# Fitting an antibody to the helical face of B9LUV3

The antibody covers a mostly helical surface of its target, the protein with UniProt accession B9LUV3. Two stretches far apart in sequence meet here, mixing acidic side chains with arginines and small nonpolar patches.

Target sequence: MVSLGLVVARFNDSVTEPMAEAAREAATDRDAVIVDEVSVPGAYDSPLAADRLARRDDVDAVAVVGAIVTGDTDHDHVIASATADKLTQVSLDRDTPVTFGVSGPGMSGAEARERIDKGADAAEAAIDLADELD

Starting antibody Fv: VH: QVQLVQSGAEVKKPGASVKVSCKGSGYTFTKYWMHWVRQAPGQRLEWIGEIYPGDSDTYYNQKFKGRVTLTVDISASTAYMELSSLRSEDTAVYYCARGRWVYHTGSYMDVWGQGTLVTVSS VL: DVVMTQSPLSLPVTPGEPASISCRSSQSLLHSRGNTYLSWYLQKPGQSPQLLIYGISNRFSGVPDRFSGSGSGTDFTLKISRVEAEDVGVYYCMQGTHQPYTFGQGTKVEIK

Predicted complex (target, then binder):
Amino acid sequence: MVSLGLVVARFNDSVTEPMAEAAREAATDRDAVIVDEVSVPGAYDSPLAADRLARRDDVDAVAVVGAIVTGDTDHDHVIASATADKLTQVSLDRDTPVTFGVSGPGMSGAEARERIDKGADAAEAAIDLADELD
Amino acid sequence: QVQLVQSGAEVKKPGASVKVSCKGSGYTFTKYWMHWVRQAPGQRLEWIGEIYPGDSDTYYNQKFKGRVTLTVDISASTAYMELSSLRSEDTAVYYCARGRWVYHTGSYMDVWGQGTLVTVSS
Amino acid sequence: DVVMTQSPLSLPVTPGEPASISCRSSQSLLHSRGNTYLSWYLQKPGQSPQLLIYGISNRFSGVPDRFSGSGSGTDFTLKISRVEAEDVGVYYCMQGTHQPYTFGQGTKVEIK
Repeated sequence: MVSLGLVVARFNDSVTEPMAEAAREAATDRDAVIVDEVSVPGAYDSPLAADRLARRDDVDAVAVVGAIVTGDTDHDHVIASATADKLTQVSLDRDTPVTFGVSGPGMSGAEARERIDKGADAAEAAIDLADELD
Repeated sequence: QVQLVQSGAEVKKPGASVKVSCKGSGYTFTKYWMHWVRQAPGQRLEWIGEIYPGDSDTYYNQKFKGRVTLTVDISASTAYMELSSLRSEDTAVYYCARGRWVYHTGSYMDVWGQGTLVTVSS
Repeated sequence: DVVMTQSPLSLPVTPGEPASISCRSSQSLLHSRGNTYLSWYLQKPGQSPQLLIYGISNRFSGVPDRFSGSGSGTDFTLKISRVEAEDVGVYYCMQGTHQPYTFGQGTKVEIK
């Protein structure tokens, strides 16, 4: 019924691959179809991939999964905010739901793994928005 | 074909450090977690920590409270565990073990090294 | 830390007979979306541990189908339908839901 595009960031694939697996499982559980997946180097590269998927006539919504693992720098916070802002802009420009499942900055490894569900949450939110705004 | 080969037995005095190596072969080193697990004589297995060579993501058992450091040398397909401020109760066989973290089955350790006996005695 | 408690700690068996090992956790091993991260290992005399079962019930490659795992929440079981001489050793359950990962005490299976 709902056709999803999925964007998966490769950075920190110890987290992002399980998040993508969770997203795929959530889509299957909702009888949605992932029509294409795009792999990008990092979360901050996802807006272009999301834009290309959102342009497709056969894509009803896009889910993005990525990780931003903080060190002692403000760089990670800036990247997370910029990525979220640009993904929101893609959604508005393409009139297509775009959700962002991110394992956020400042998170310990144990917390990161408990947040793998954010991949599933992003897929479910994308499906919910596609259904509600139909 | 997948093998983990560890460095040889060590005898140390209290207060010293030990660095155990674990060389992986027969698989893509950067795509699997490397775990470290120890077993004191007659005791249960005890998880020390894990490192993902692909991105250096590392998690430690808090019991070791900054005494353990896990590192990798990707070019040599080798993982290292360094344990400092050794005590007699650190006497154990130390294993490396390869594993994956998979969303629906979690973390599991599918290939184990032969073990490295570390003896701490005065 | 999550405490894993195995029962029995010693299990003498007659070859060809079934065996059952219990493992209980001090906390639910259910991850937030229903996954449970419980595995079983066998340490044969003088050897490193080897994986038998992961994700409660999935047999690892090469593990005979006489081994089966089951359970949920806090209670888990490993069954051996017909024990063979090669099955002797110490069996450990491990939880991987909560860090640090923790093992049970071990169950020593030996021939009567």

All structures here are model-generated, and the binding effects are predicted from them rather than measured. The prefixes H: and L: mark the binder's heavy and light chains, each numbered sequentially, and unprefixed residues belong to the target. Each mutant is built from and compared with the reference, the best design so far.

## The CDR3 loops and CDR-H2

Problem: Does H:H104K/L:Q99Y reduce the binder's affinity for the target?

Solution: No, predicted affinity seems to increase. In CDR-H3, H:H104 only grazes E25, whereas lysine rests against it, bringing a complementary charge. In CDR-L3, L:Q99 skims A110 and R113, while the broader tyrosine lies against G109 and R113 and hydrogen-bonds to the latter. Either closer fit could contribute, and both mutations enter the reference.

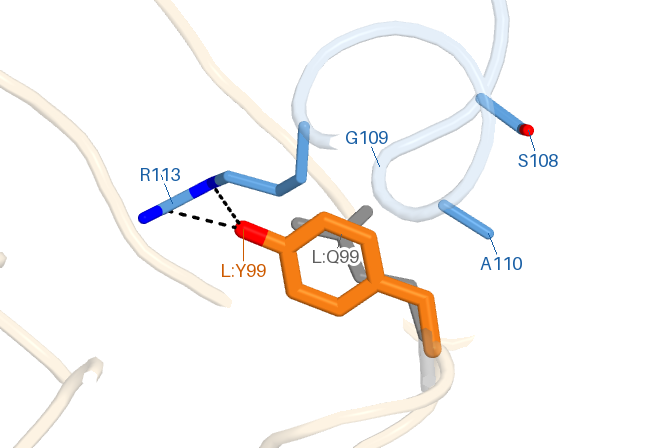
L:Q99Y beside G109 and R113, with the old side chain gray, the new one orange and target residues blue. These views use one predicted model apiece and draw its polar contacts as dashes; the text follows the consensus of the predictions, so the two can differ.

Problem: Is H:D57E/L:H31Y harmful or helpful?

Solution: Neither, according to the prediction. In CDR-H2, the longer glutamate trades a hydrogen bond to S14 for a salt bridge with R115. In CDR-L1, tyrosine keeps histidine's packing against R113 and adds hydrogen bonds to its backbone and to D117. These gains bring no clear benefit, so the reference stays.

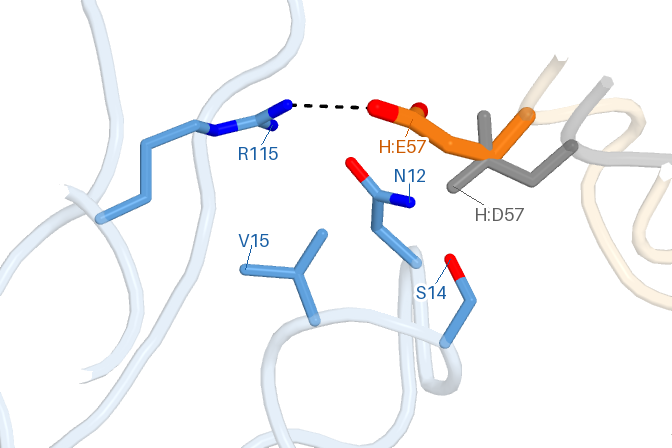
H:D57E near N12, S14 and R115.

## CDR-L1 and the surrounding loops

Problem: What is the predicted binding consequence of H:S107D/L:S32K?

Solution: None. L:S32 hydrogen-bonds to D117, while lysine leans on that residue and pairs with D121, possibly an even exchange. H:S107 has no stable target contact, and aspartate only brushes R113. Neither mutation is kept.

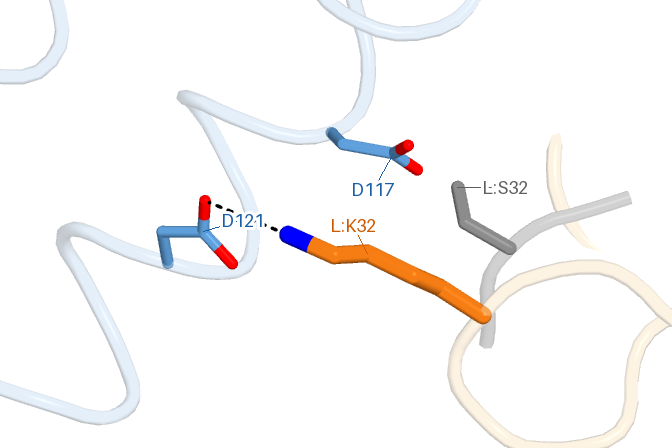
L:S32K beside D117 and D121.

Problem: Would the binder bind better or worse after L:H31Y/L:R59T/L:H98K?

Solution: Neither, it is expected to be similar. Tyrosine again adds a hydrogen bond to the R113 backbone, and its packing extends to D117. L:59 in CDR-L2 and L:98 in CDR-L3 make no lasting target contact before or after. The reference is unchanged.

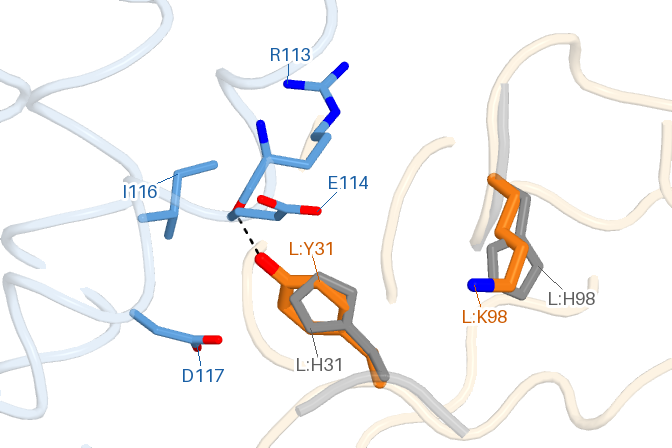
L:H31Y/L:H98K with R113, E114, I116 and D117.

Problem: What's the binding outcome of H:G99D/H:V102T/L:H31Y?

Solution: No meaningful shift is predicted. Tyrosine repeats its contacts with R113 and D117. In CDR-H3, H:99 stays out of regular contact, and threonine at H:102 grazes E21 just as valine does. This mutant is set aside.

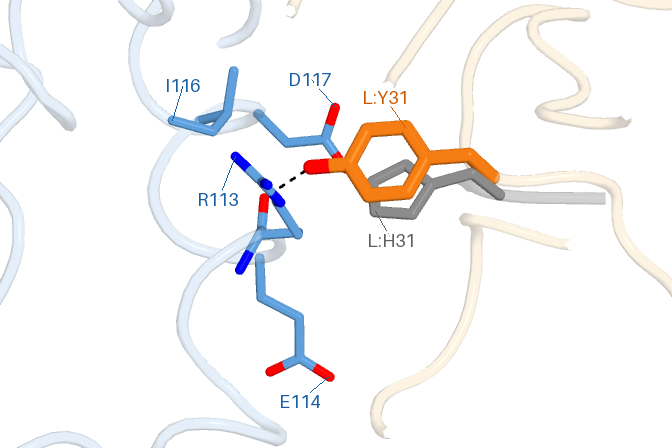
L:H31Y beside R113 and D117.

## CDR-H2 and CDR-H3

Problem: After H:D57E/H:V102T/L:H31Y, how well does this binder bind?

Solution: Probably better than before, by the prediction, and all three mutations are carried forward. H:E57 leaves S14 to hydrogen-bond with N12 and pair with R115, while L:Y31 engages R113 and D117.

Only H:V102T separates this mutant from the neutral H:D57E/L:H31Y, yet threonine still hardly reaches E21 and brings no gain alongside H:G99D/L:H31Y. The benefit seems to depend on the combination, and the contacts do not clearly explain it.

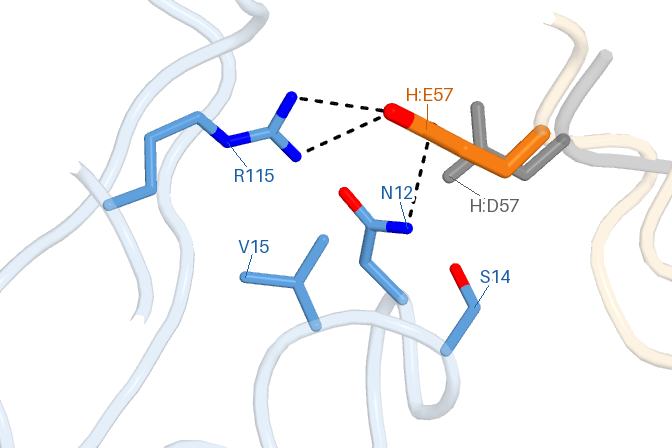
H:D57E among N12, S14, V15 and R115.

Problem: Does H:E50W/H:W101E/H:Y103K reduce the binder's affinity?

Solution: Yes, predicted affinity falls steeply, and the mutant is dropped. In the reference, H:E50 pairs with R113 and H:W101 covers P18, R113 and I116. H:Y103 lies against E21, A22 and I116, hydrogen-bonding to D117 and, through its backbone, to E21.

The mutant cannot be placed reliably on the target, so its contacts are unknown. Replacing aromatic rings with charges plausibly strips away central packing, and tryptophan cannot supply the salt bridge, but no single mutation can be blamed.

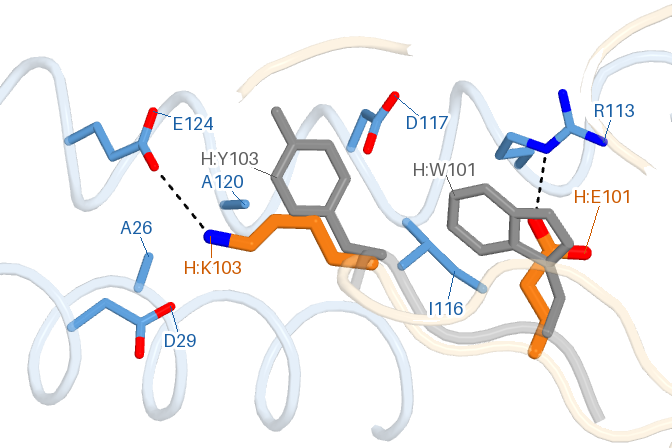
H:Y103K/H:W101E with R113, I116 and D117, the old binder overlaid on the new pose.

## The rim at E25 and D13

Problem: Is L:N35K/L:R59T/L:G96S harmful or helpful?

Solution: Neither, apparently, in the model. None of the original residues holds a steady target contact. Lysine reaches from CDR-L1 to form a salt bridge with E25, serine in CDR-L3 brushes R113, and L:T59 stays clear. A charge pair may only just repay the cost of shedding water. The reference stands.

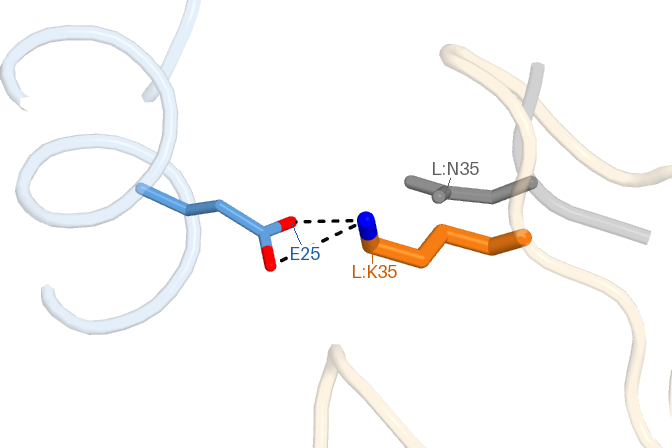
L:N35K beside E25.

Problem: What is the predicted binding consequence of H:K31R/H:E57D/L:R59T?

Solution: Decline. In CDR-H1, arginine keeps lysine's salt bridge with D13 and adds E17, but approaches the positive R10. The shorter H:D57 gives up N12 and R115 for S14, and L:T59 again contacts nothing consistently. Repulsion from R10 may contribute, perhaps together with the CDR-H2 change, but the effects are not separated. None of these mutations is kept.

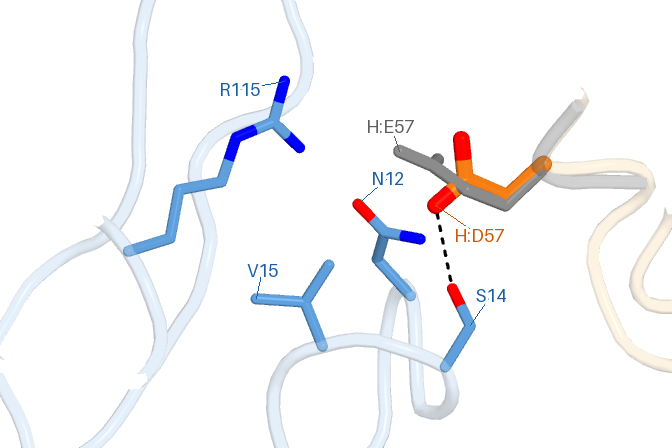
H:E57D near N12, S14 and R115.

## The light chain around R113

Problem: Would the binder bind better or worse after L:Y31W/L:N35K/L:R59T/L:G96S?

Solution: Slightly better, as computed, and this becomes the reference. Tryptophan stays against R113 and exchanges tyrosine's hydrogen bond to that backbone for one to D117. Among the previously unengaged positions, L:K35 pairs with E25, the L:S96 backbone hydrogen-bonds to R113, and L:T59 remains uninvolved. Those three mutations are neutral as a group, so the larger ring seems to tip the balance in this setting.

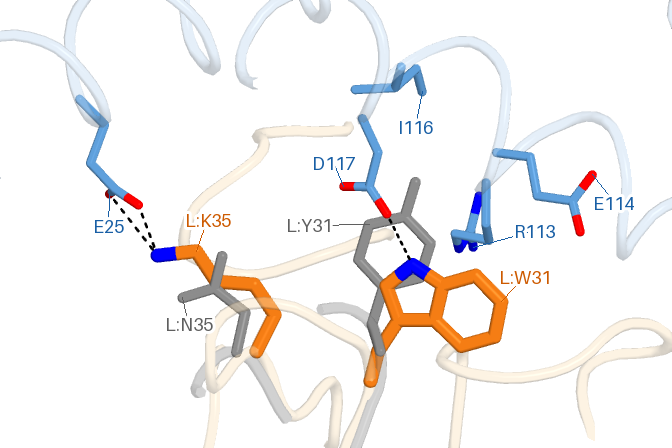
L:Y31W/L:N35K with E25, R113 and D117.

## The edge at N12 and R115

Problem: What's the binding outcome of H:E57N/H:R100Y/L:T97Y?

Solution: No meaningful shift is expected. Uncharged asparagine loses glutamate's links to N12 and R115 but hydrogen-bonds to S14 and rests on M107. L:97 goes from skimming R113 to bonding with it through the binder's backbone, while H:100 remains unengaged. Gains may offset losses, and the reference stays.

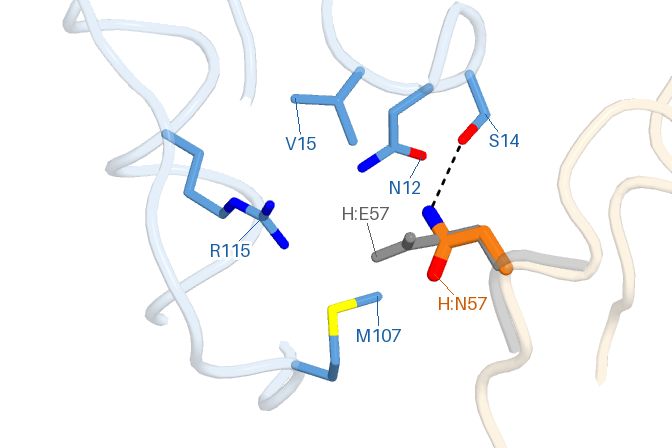
H:E57N with N12, S14, M107 and R115.

Problem: After H:E57N/H:S107D/L:S32N, how well does this binder bind?

Solution: Probably about as well as before, the model suggests. H:N57 again switches to S14, L:N32 preserves serine's hydrogen bond to D117, and H:107 still lacks a stable partner. The R115 salt bridge thus looks dispensable. The mutant is not adopted.

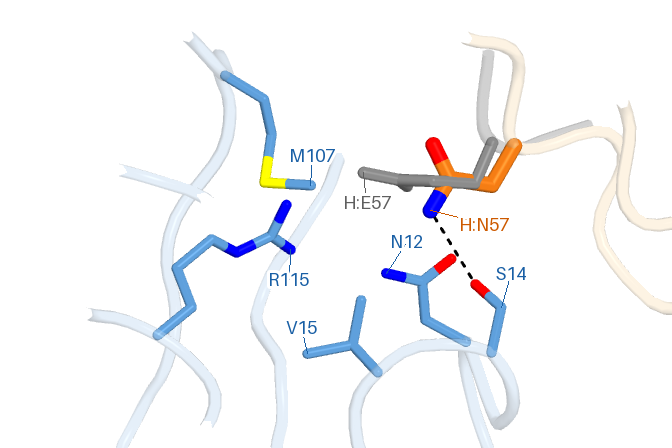
H:E57N near S14, M107 and R115.

Problem: Does H:K31S/H:E57N reduce the binder's affinity?

Solution: No, predicted affinity seems steady, and the reference is retained. The short serine loses the D13 salt bridge, and asparagine exchanges N12 and R115 for S14. H:Y52 also lets go of D13. A regained pairing of H:E50 with R113 might compensate, though the contacts do not fully explain this tolerance.

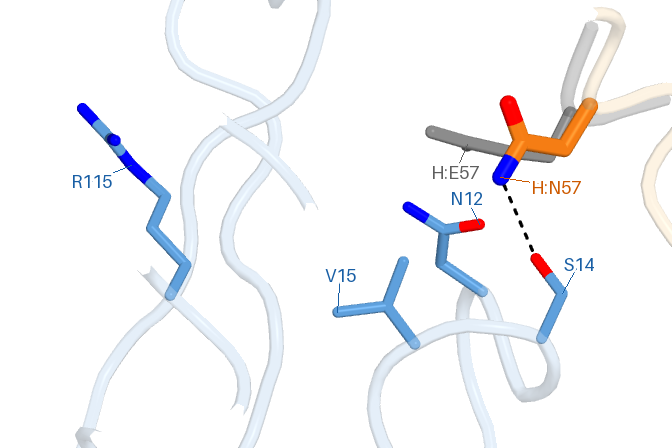
H:E57N among N12, S14, V15 and R115.

## CDR-L3 and CDR-L1

Problem: Is L:S96H harmful or helpful?

Solution: Harmful, the prediction indicates, so serine stays. Histidine keeps the backbone hydrogen bond to R113, but across the interface H:D55 and H:E57 lose their bonds to N12. Since glycine and serine are both tolerated here, the bulkier ring may shift how the antibody sits.

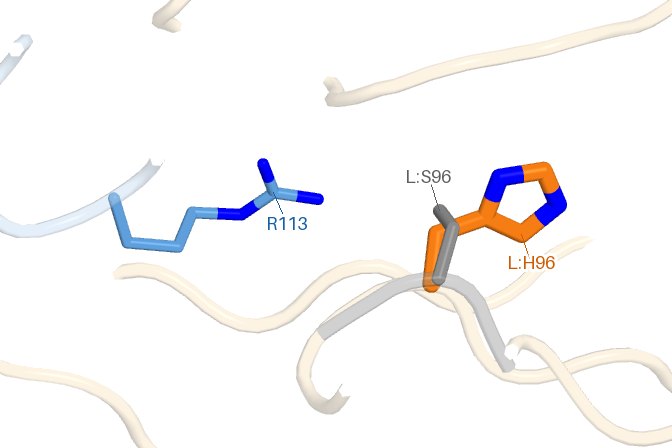
L:S96H beside R113.

Problem: What is the predicted binding consequence of L:W31Y/L:S39N?

Solution: None. Tyrosine packs against R113 and D117, hydrogen-bonding to the R113 backbone where tryptophan bonds to D117. L:39 has no regular target contact either way. Tryptophan's earlier advantage therefore appears small or dependent on context, and the reference is unchanged.

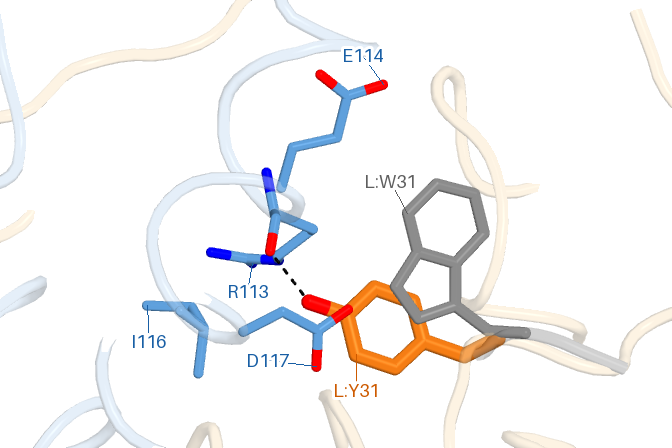
L:W31Y beside R113 and D117.

## The whole interface

The best design overall carries H:D57E/H:V102T/H:H104K and L:H31W/L:N35K/L:R59T/L:G96S/L:Q99Y. It is predicted to bind far better than the start, with moderate confidence in the modelled interface.

Final sequence: VH: QVQLVQSGAEVKKPGASVKVSCKGSGYTFTKYWMHWVRQAPGQRLEWIGEIYPGDSETYYNQKFKGRVTLTVDISASTAYMELSSLRSEDTAVYYCARGRWTYKTGSYMDVWGQGTLVTVSS VL: DVVMTQSPLSLPVTPGEPASISCRSSQSLLWSRGKTYLSWYLQKPGQSPQLLIYGISNTFSGVPDRFSGSGSGTDFTLKISRVEAEDVGVYYCMQSTHYPYTFGQGTKVEIK

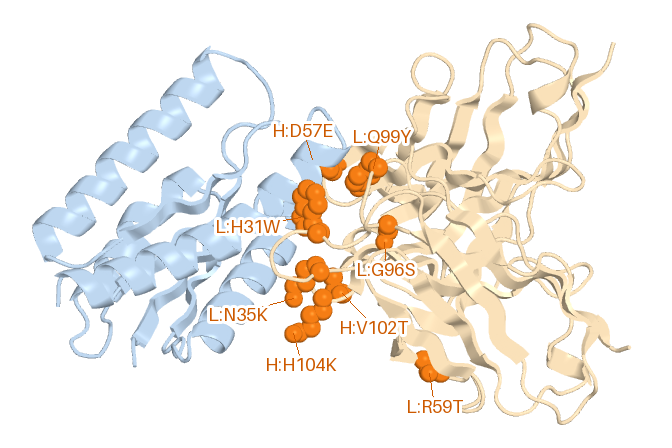
The final complex, with the target pale blue, the binder pale orange and side chains that differ from the start as orange spheres.

The predictions favor an aromatic center: H:W101 and H:Y103 over P18, A22 and I116, with L:Y99 and tryptophan or tyrosine at L:31 against R113. Hydrogen bonds complete it, from L:Y101 and the backbone of a small L:96 residue to R113, and from a polar L:32 to D117.

Around that center, the favored design matches charges: L:R33 with D121 and E124, L:K35 with E25, H:K31 with D13, and H:E57 with R115. The last two pairings appear replaceable, and an extra salt bridge does not reliably help. The predictions argue against bulk at L:96, against combining H:K31R with H:E57D and L:R59T, and most strongly against exchanging the CDR-H3 aromatics for charges while placing tryptophan at H:50.